The starting design is an antibody Fv that sits across several strands of a copper-binding protein from an unclassified Limnohabitans, possibly a single domain, and reaches the adjoining loops.

Target sequence: MVKFLKPMLSVLVLCGGLSCGMTGMAQTAPQTPQTRSSAAAFTEAEVKKVDLSTGKVTLRHGEIKSLDMPPMTMVFTVKDKSLLQGVVAGDQVRFVVVSENGKLVITELVK

Starting design: VH: QVQLQQSGADLVRPGASVKLSCTASGFDIKDYWLHWVKQRPEQGLEWIGRIDPWKGNTKYAPKFQDKATLTADTSSNTAYLQLSSLTSEDTAVYYCGRFFDESSWGQGTTLTVSS VL: DIVMTQSQKLMSTSVGDRVSITCKASQIVSVFLAWYQQKPGQSPKPLIYLVSNRNTGVPDRFTGSGSGTDFTLTINNVQSDDLADYFCLQMHKLPYTFGAGTKLELK

Folding the sequences together gives this model.
């Protein structure tokens, strides 16, 4: 989850005192980078099983809107095994999951 | 081990109803959605529907909406597929399944509707 | 409904070959694509879930790949035990739909 550079080409909106004078930026869609995945992407779950040696966790999770994934119980791989330290079956957690090359990877998991 | 054991083959008359069972071992059905699939040689595999046994929520493929009823009994760890108003088109093998990572299919139940 | 097309209905191969079985979706199905193996008289056996993850017990010579609408199951070093029908399944949008299958046989 890398932040992209920077702001919506809001630049074009201020008739700021800049002498660039030219808003003729090709309307190549000036894009502010989005810091998209953080807090808004959390999904709630109950931990059903932890396998710290393989970095896998079984979660009974709520809907994952970013993936159009309905509530279910499934095994996920964590990006970093440290995310599972202190996590045990029965815990209620919140997590972020992304799709990387057709694989689902948990990037954040918190109690 | 995750296993799904289905009820045995059945032979029924047109117009009747039948209730097929699928009993799980190695996991608790209330934690997973269970799916039902129909297979005929010329029609291939057709998804019938799914059930969340914990809440009893169901979803059906439109063509099975008026044919199939999915239920579950969490105390016996068993899911059921009821088929109504049977016709020869209902002659098929029916599977129950748990999908995704620890996917498992039952052995199938052959239903024959004699014409 | 999303139509899953397996354009190769029958494929002939030899032991030791590399085989690629394709599945094309009529709409984007994201990562919700699975592969199953079925032998005569048996229930489908899970191979791949979420495009590329092998189910437990599946040999690593089975690999899944693809994205969007175009997906491939690759079998490296085909064994005689791999002779079967192979089906894709999408679970992105209801109703969930299967491909019609690809039969793999020996030359």
């Amino acid at each position: 989850m890398v932040k992209f550079l920077k702001p919506m080409l809001s630049v074009l909106v201020l008739c700021g005192g800049l002498s660039c004078g030219m808003t003729g930026m090709a309307q190549t869609a000036p894009q502010t980078p989005q810091t998209r995945s953080s807090a808004a992407a959390f999904t709630e779950a109950e931990v059903k099983k932890v396998d710290l040696s393989t970095g896998k966790v079984t979660l009974r999770h709520g809907e994952i809107k970013s993936l159009d994934m309905p509530p279910m119980t499934m095994v996920f791989t964590v990006k970093d095994k440290s995310l599972l330290q202190g996590v045990v079956a029965g815990d209620q957690v919140r997590f972020v999951v992304v799709s990387e090359n057709g694989k689902l990877v948990i990037t954040e998991l918190v109690k | 081990q995750v296993q799904l054991q289905q009820s045995g083959a059945d032979l029924v008359r047109p117009g009747a109803s039948v209730k097929l069972s699928c009993t799980a071992s190695g996991f608790d059905i209330k934690d997973y959605w269970l799916h039902w699939v129909k297979q005929r040689p010329e029609q291939g595999l057709e998804w019938i529907g799914r059930i969340d046994p914990w809440k009893g929520n169901t979803k059906y493929a439109p063509k099975f909406q008026d044919k199939a009823t999915l239920t579950a009994d969490t105390s016996s760890n068993t899911a059921y597929l009821q088929l109504s108003s049977l016709t020869s088109e209902d002659t098929a093998v029916y599977y129950c399944g748990r999908f995704f990572d620890e996917s498992s299919w039952g052995q199938g139940t052959t239903l024959t509707v004699s014409s | 409904d999303i139509v899953m097309t397996q354009s190769q209905k029958l494929m002939s191969t030899s032991v030791g070959d590399r085989v690629s079985i394709t599945c094309k979706a009529s709409q984007i199905v994201s990562v919700f694509l699975a592969w199953y193996q079925q032998k005569p008289g048996q229930s489908p056996k899970p191979l791949i879930y979420l495009v590329s993850n092998r189910n437990t017990g599946v040999p690593d010579r089975f690999t899944g790949s693809g994205s969007g609408t175009d997906f491939t199951l690759t079998i490296n070093n085909v064994q005689s035990d791999d002779l079967a029908d192979y089906f894709c399944l999408q679970m992105h949008k209801l109703p969930y739909t299967f491909g019609a299958g690809t039969k793999l046989e020996l030359k």

Every structure and binding verdict here comes from calculation, and none from experiment. Numbering is sequential along each chain. Binder residues are marked VH or VL, and unmarked residues belong to the target.

VH D31 forms a salt bridge with K48 and a backbone hydrogen bond to T73. Nearby, VH Y32 rests on T73, VH W33 on P70 and P71, and VH W54 on R60. In CDR-H3, VH F100 meets M72, while VH D101 lies against M74 and hydrogen-bonds to the V75 backbone. VL F32 covers L67, D68 and M69, VL H92 touches D68, and VL L50 contacts M74 and L104.

The first variant, VH D31N + VH W33L, alters the partner of K48 and the ring lying on the two prolines. Predicted affinity decreases, and the calculation cannot place the binder reliably. Losing a charge and a broad aromatic surface could each contribute.

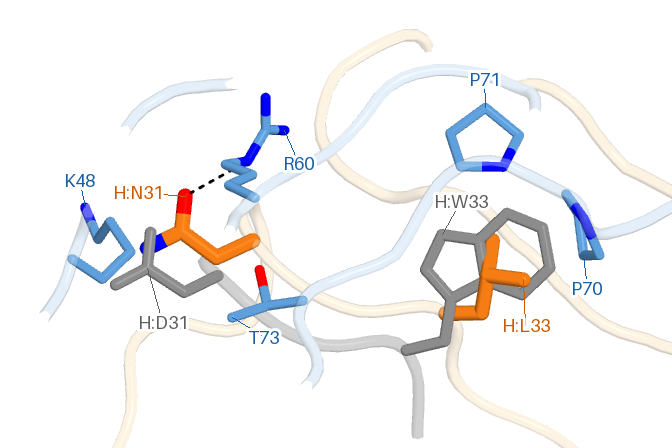
VH D31N + VH W33L near K48, P70, P71 and T73, with old side chains gray, new ones orange and target residues blue. Throughout, dashed lines are the polar contacts of just the one model drawn; the description keeps to bonds found in a majority of the models.

VH D31N + VH D101S pairs the same amide substitution with an edit to the residue contacting M74 and V75. This variant scores below the starting design, again with an uncertain pose. Asparagine cannot form a salt bridge, and serine may be too short to reach the V75 backbone.

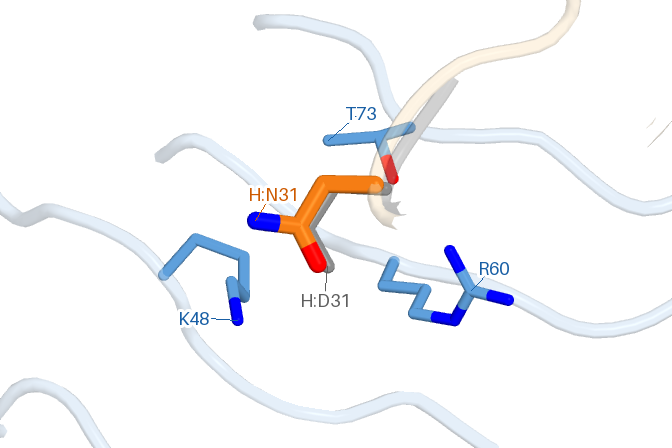
VH D31N beside K48, R60 and T73, overlaid on the earlier pose.

In VH K30E + VH N57E, the lysine being replaced grazes R60, and the asparagine has no lasting contact. The calculation favors the pair, which becomes the running best. The binder shifts, VH E30 makes a backbone hydrogen bond to R60, and VH D31 now pairs with both K48 and R60. VH E57 stays free. Added negative charge plausibly suits this basic patch, though neither edit is tested alone.

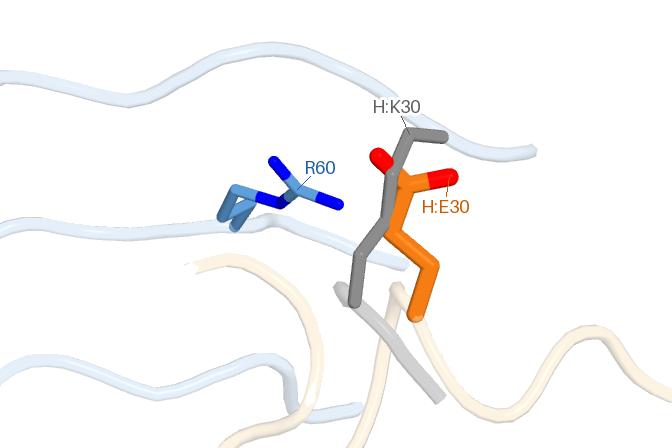
VH K30E beside R60.

VH E30V + VH D31E changes both acidic residues facing R60, including the partner of K48. The result is a poorer predicted binder with no dependable pose. Glutamate keeps the charge but extends it, perhaps spoiling the salt bridges, while valine removes a neighboring charge.

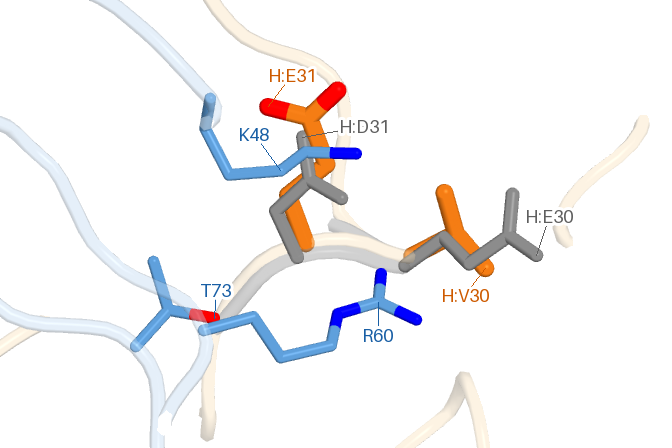
VH E30V + VH D31E near K48, R60 and T73, overlaid on the earlier pose.

VL S30T + VL V51I enlarges residues that brush L67 and G102, respectively. It scores below the running best. VL T30 gains a hydrogen bond to the L67 backbone, but VL I51 makes no stable contact. The VH D31 bridge to R60 and a VL S52 hydrogen bond to the G102 backbone disappear, losses that may outweigh the gain.

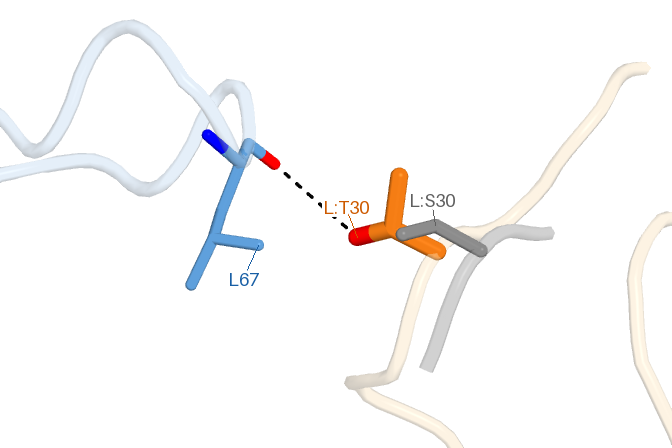
VL S30T beside L67.

VH Y32E + VH W33I + VL V31W replaces the rings on T73 and on P70 and M72, along with a valine skimming S99 and L104. Predicted affinity decreases sharply, and the pose is unresolved. Stripping aromatic surface from CDR-H1 may be costly, and the new tryptophan could crowd the target.

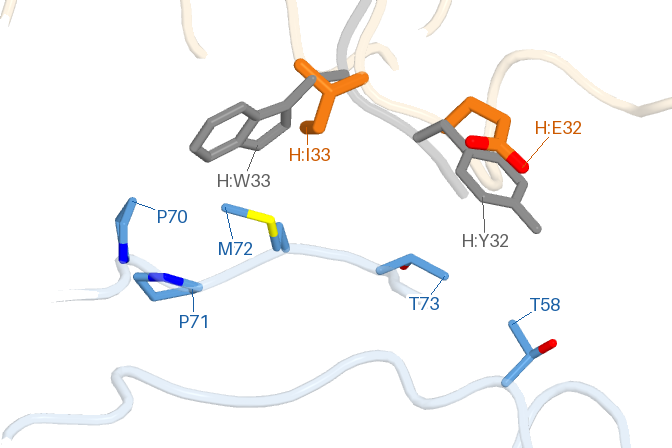
VH Y32E + VH W33I near T58 and P70 through T73, overlaid on the earlier pose.

VH E30Y + VL L50M edits the backbone partner of R60 and the leucine against M74 and L104. Predicted affinity is essentially unchanged, and the running best stays. In a shifted pose, VH Y30 only grazes R60, and contacts of VH F100 with M74 and VL N53 with K103 lapse. VL M50 keeps both of leucine's partners, suggesting that either hydrophobic side chain fits.

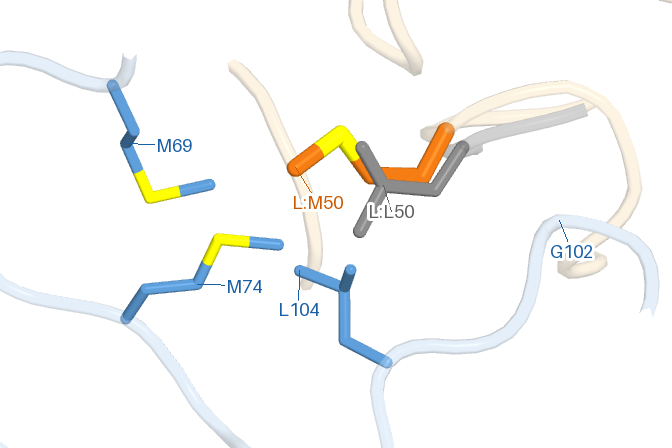
VL L50M among M69, M74, G102 and L104.

VH L34I + VL V51A changes a leucine without lasting target contact and the valine brushing G102. The calculation disfavors it. Neither new residue engages the target, but the binder moves: VH W33 leaves P70, VL L50 leaves M74, and VH D101 trades packing on V75 for M74. The edits may act indirectly, through loop positioning.

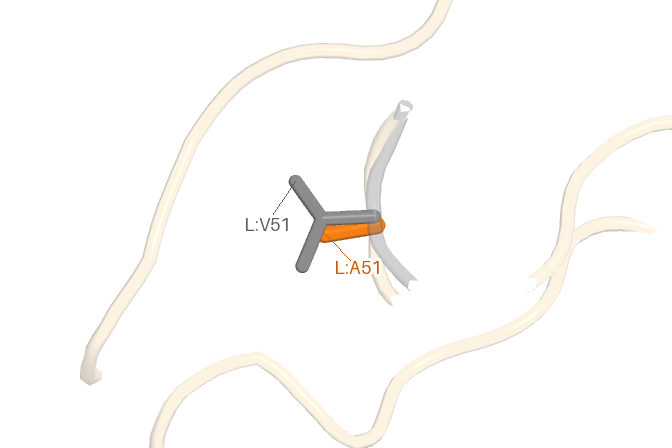
VL V51A, with the earlier binder overlaid on the new pose and no target residue close enough to draw.

VH P53L + VL N55Q involves residues that make no persistent contact. This variant is a better predicted binder and is carried forward. The new side chains remain off the target, but in the adjusted pose VH W54 adds P71 and M72 and VH K55 reaches P71, while VL N53 leaves K103. Removing proline may let CDR-H2 settle closer, although the VL edit could also contribute.

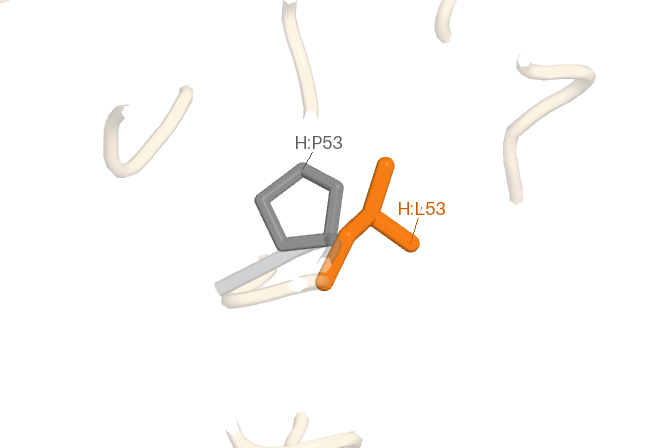
VH P53L, with no target residue close enough to draw.

VH W54Y + VL L50N + VL V51T alters the ring spanning R60, H61, P71 and M72, the leucine on M74 and L104, and the valine now against G102. It scores far below the running best. The pose shifts, VH Y54 retains only R60, and VL N50 and VL T51 make merely glancing contacts. VL V31 gains L104, but neighboring contacts with P71, D68 and G102 vanish. Smaller or more polar side chains probably cover these surfaces less well.

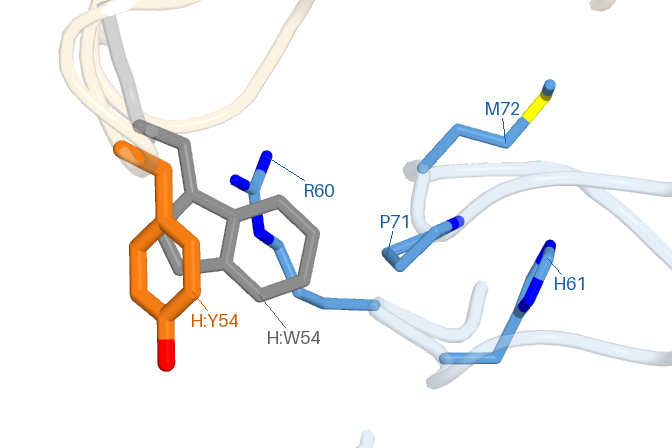
VH W54Y beside R60, H61, P71 and M72.

VH D101I + VL V31P replaces the aspartate contacting M74 and V75 and a valine just reaching S99. The calculation strongly disfavors the pair and finds no trustworthy placement. Isoleucine cannot hydrogen-bond through its side chain, and proline may distort CDR-L1, but their effects cannot be separated.

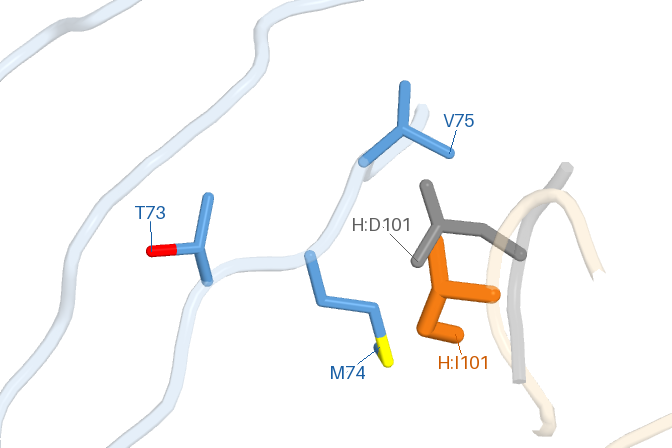
VH D101I near T73, M74 and V75, overlaid on the earlier pose.

VH L34I + VL V31I revisits the noncontacting leucine and the valine near S99. Predicted affinity increases greatly, giving a new running best. VH I34 remains off the target, and VL I31 only brushes M69 and L104. These contacts do not explain so large a gain. Since VH L34I also appeared in a disfavored variant, its own contribution is unclear.

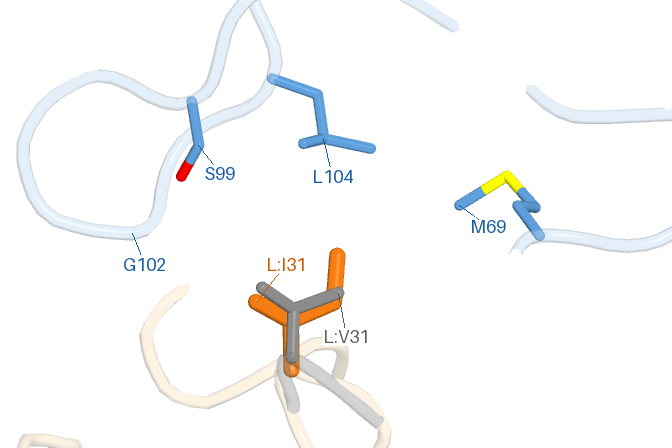
VL V31I near M69, S99, G102 and L104.

VH D52L + VH G56R + VL F32Y changes two residues without firm contacts and the ring on D68 and M69. It scores above the running best, and all three edits are kept. VL Y32 retains M69 and hydrogen-bonds to the backbone of L67 and D68, while VH L52 grazes P71 and VH R56 stays free. VH D31 adds packing on R60, and VH W33 exchanges P70 packing for a hydrogen bond to the P71 backbone. A hydroxyl plausibly suits the loop's exposed backbone, though the three edits share the credit.

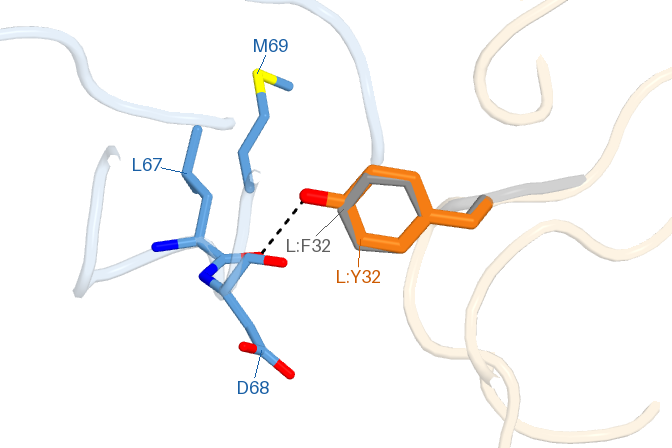
VL F32Y beside L67, D68 and M69, with the earlier binder overlaid on the new pose.

VH Y32F + VH R56Q edits the ring on T73 and the free arginine. Predicted affinity decreases. VH F32 still rests on T73 and VH Q56 remains unengaged, but VH F100 loses M74. Contacts at the edited sites offer no clear explanation.

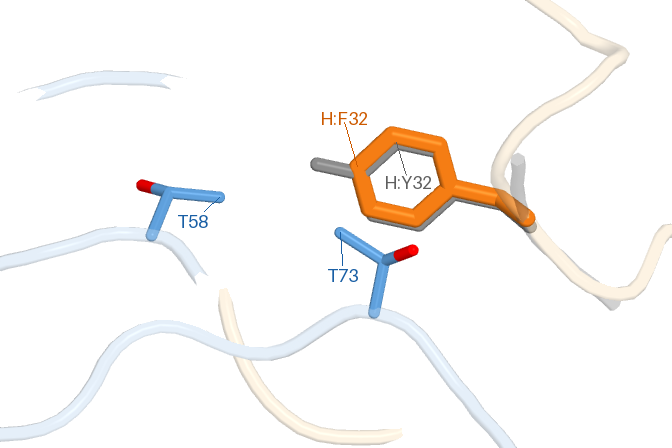
VH Y32F beside T58 and T73.

VH D101V + VL I31T changes the aspartate on M74 and V75 and the isoleucine now lying against N101 and G102. The variant scores about level with the running best and is not adopted. VH V101 keeps only M74, and VL T31 disengages. As the binder shifts, VL L50 loses M74 and VL S52 loses its backbone bond to K103, while VH F100 gains M69 and VH E102 gains V75. The new packing may compensate, so the aspartate's hydrogen bond appears dispensable in this setting.

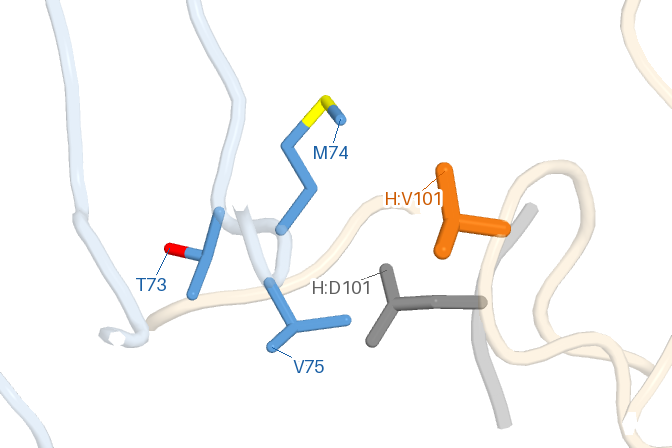
VH D101V beside T73, M74 and V75.

The best design overall carries VH K30E + D52L + P53L + L34I + G56R + N57E and VL V31I + F32Y + N55Q. It is a far better predicted binder than the start, with a confidently modelled interface.

Final design: VH: QVQLQQSGADLVRPGASVKLSCTASGFDIEDYWIHWVKQRPEQGLEWIGRILLWKRETKYAPKFQDKATLTADTSSNTAYLQLSSLTSEDTAVYYCGRFFDESSWGQGTTLTVSS VL: DIVMTQSQKLMSTSVGDRVSITCKASQIVSIYLAWYQQKPGQSPKPLIYLVSNRQTGVPDRFTGSGSGTDFTLTINNVQSDDLADYFCLQMHKLPYTFGAGTKLELK

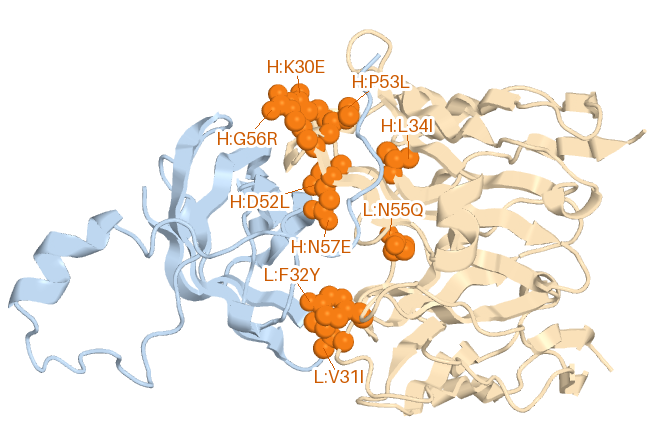
The final complex, with the target pale blue, the binder pale orange and side chains that differ from the start as orange spheres.

Because every variant combines edits, single-position preferences remain inferences. The predictions favor a short acidic side chain at VH D31 facing K48 and R60, and aromatics at VH Y32, VH W33, VH W54 and VH F100 along P71 through M74. VH D101 suits the V75 backbone, although valine is tolerated in one pairing. On the other side, they favor leucine or methionine at VL position 50 against M74 and L104, VL I31 beside N101 and G102, and VL Y32 for the backbone of L67 and D68. Backbone hydrogen bonds involving VL S52, VL N53 and VL G66 secure N101 through K103.

The calculation disfavors variants that neutralize or lengthen VH D31, shrink either VH tryptophan, make VL L50 polar, replace VL V51, or put tryptophan or proline at VL position 31.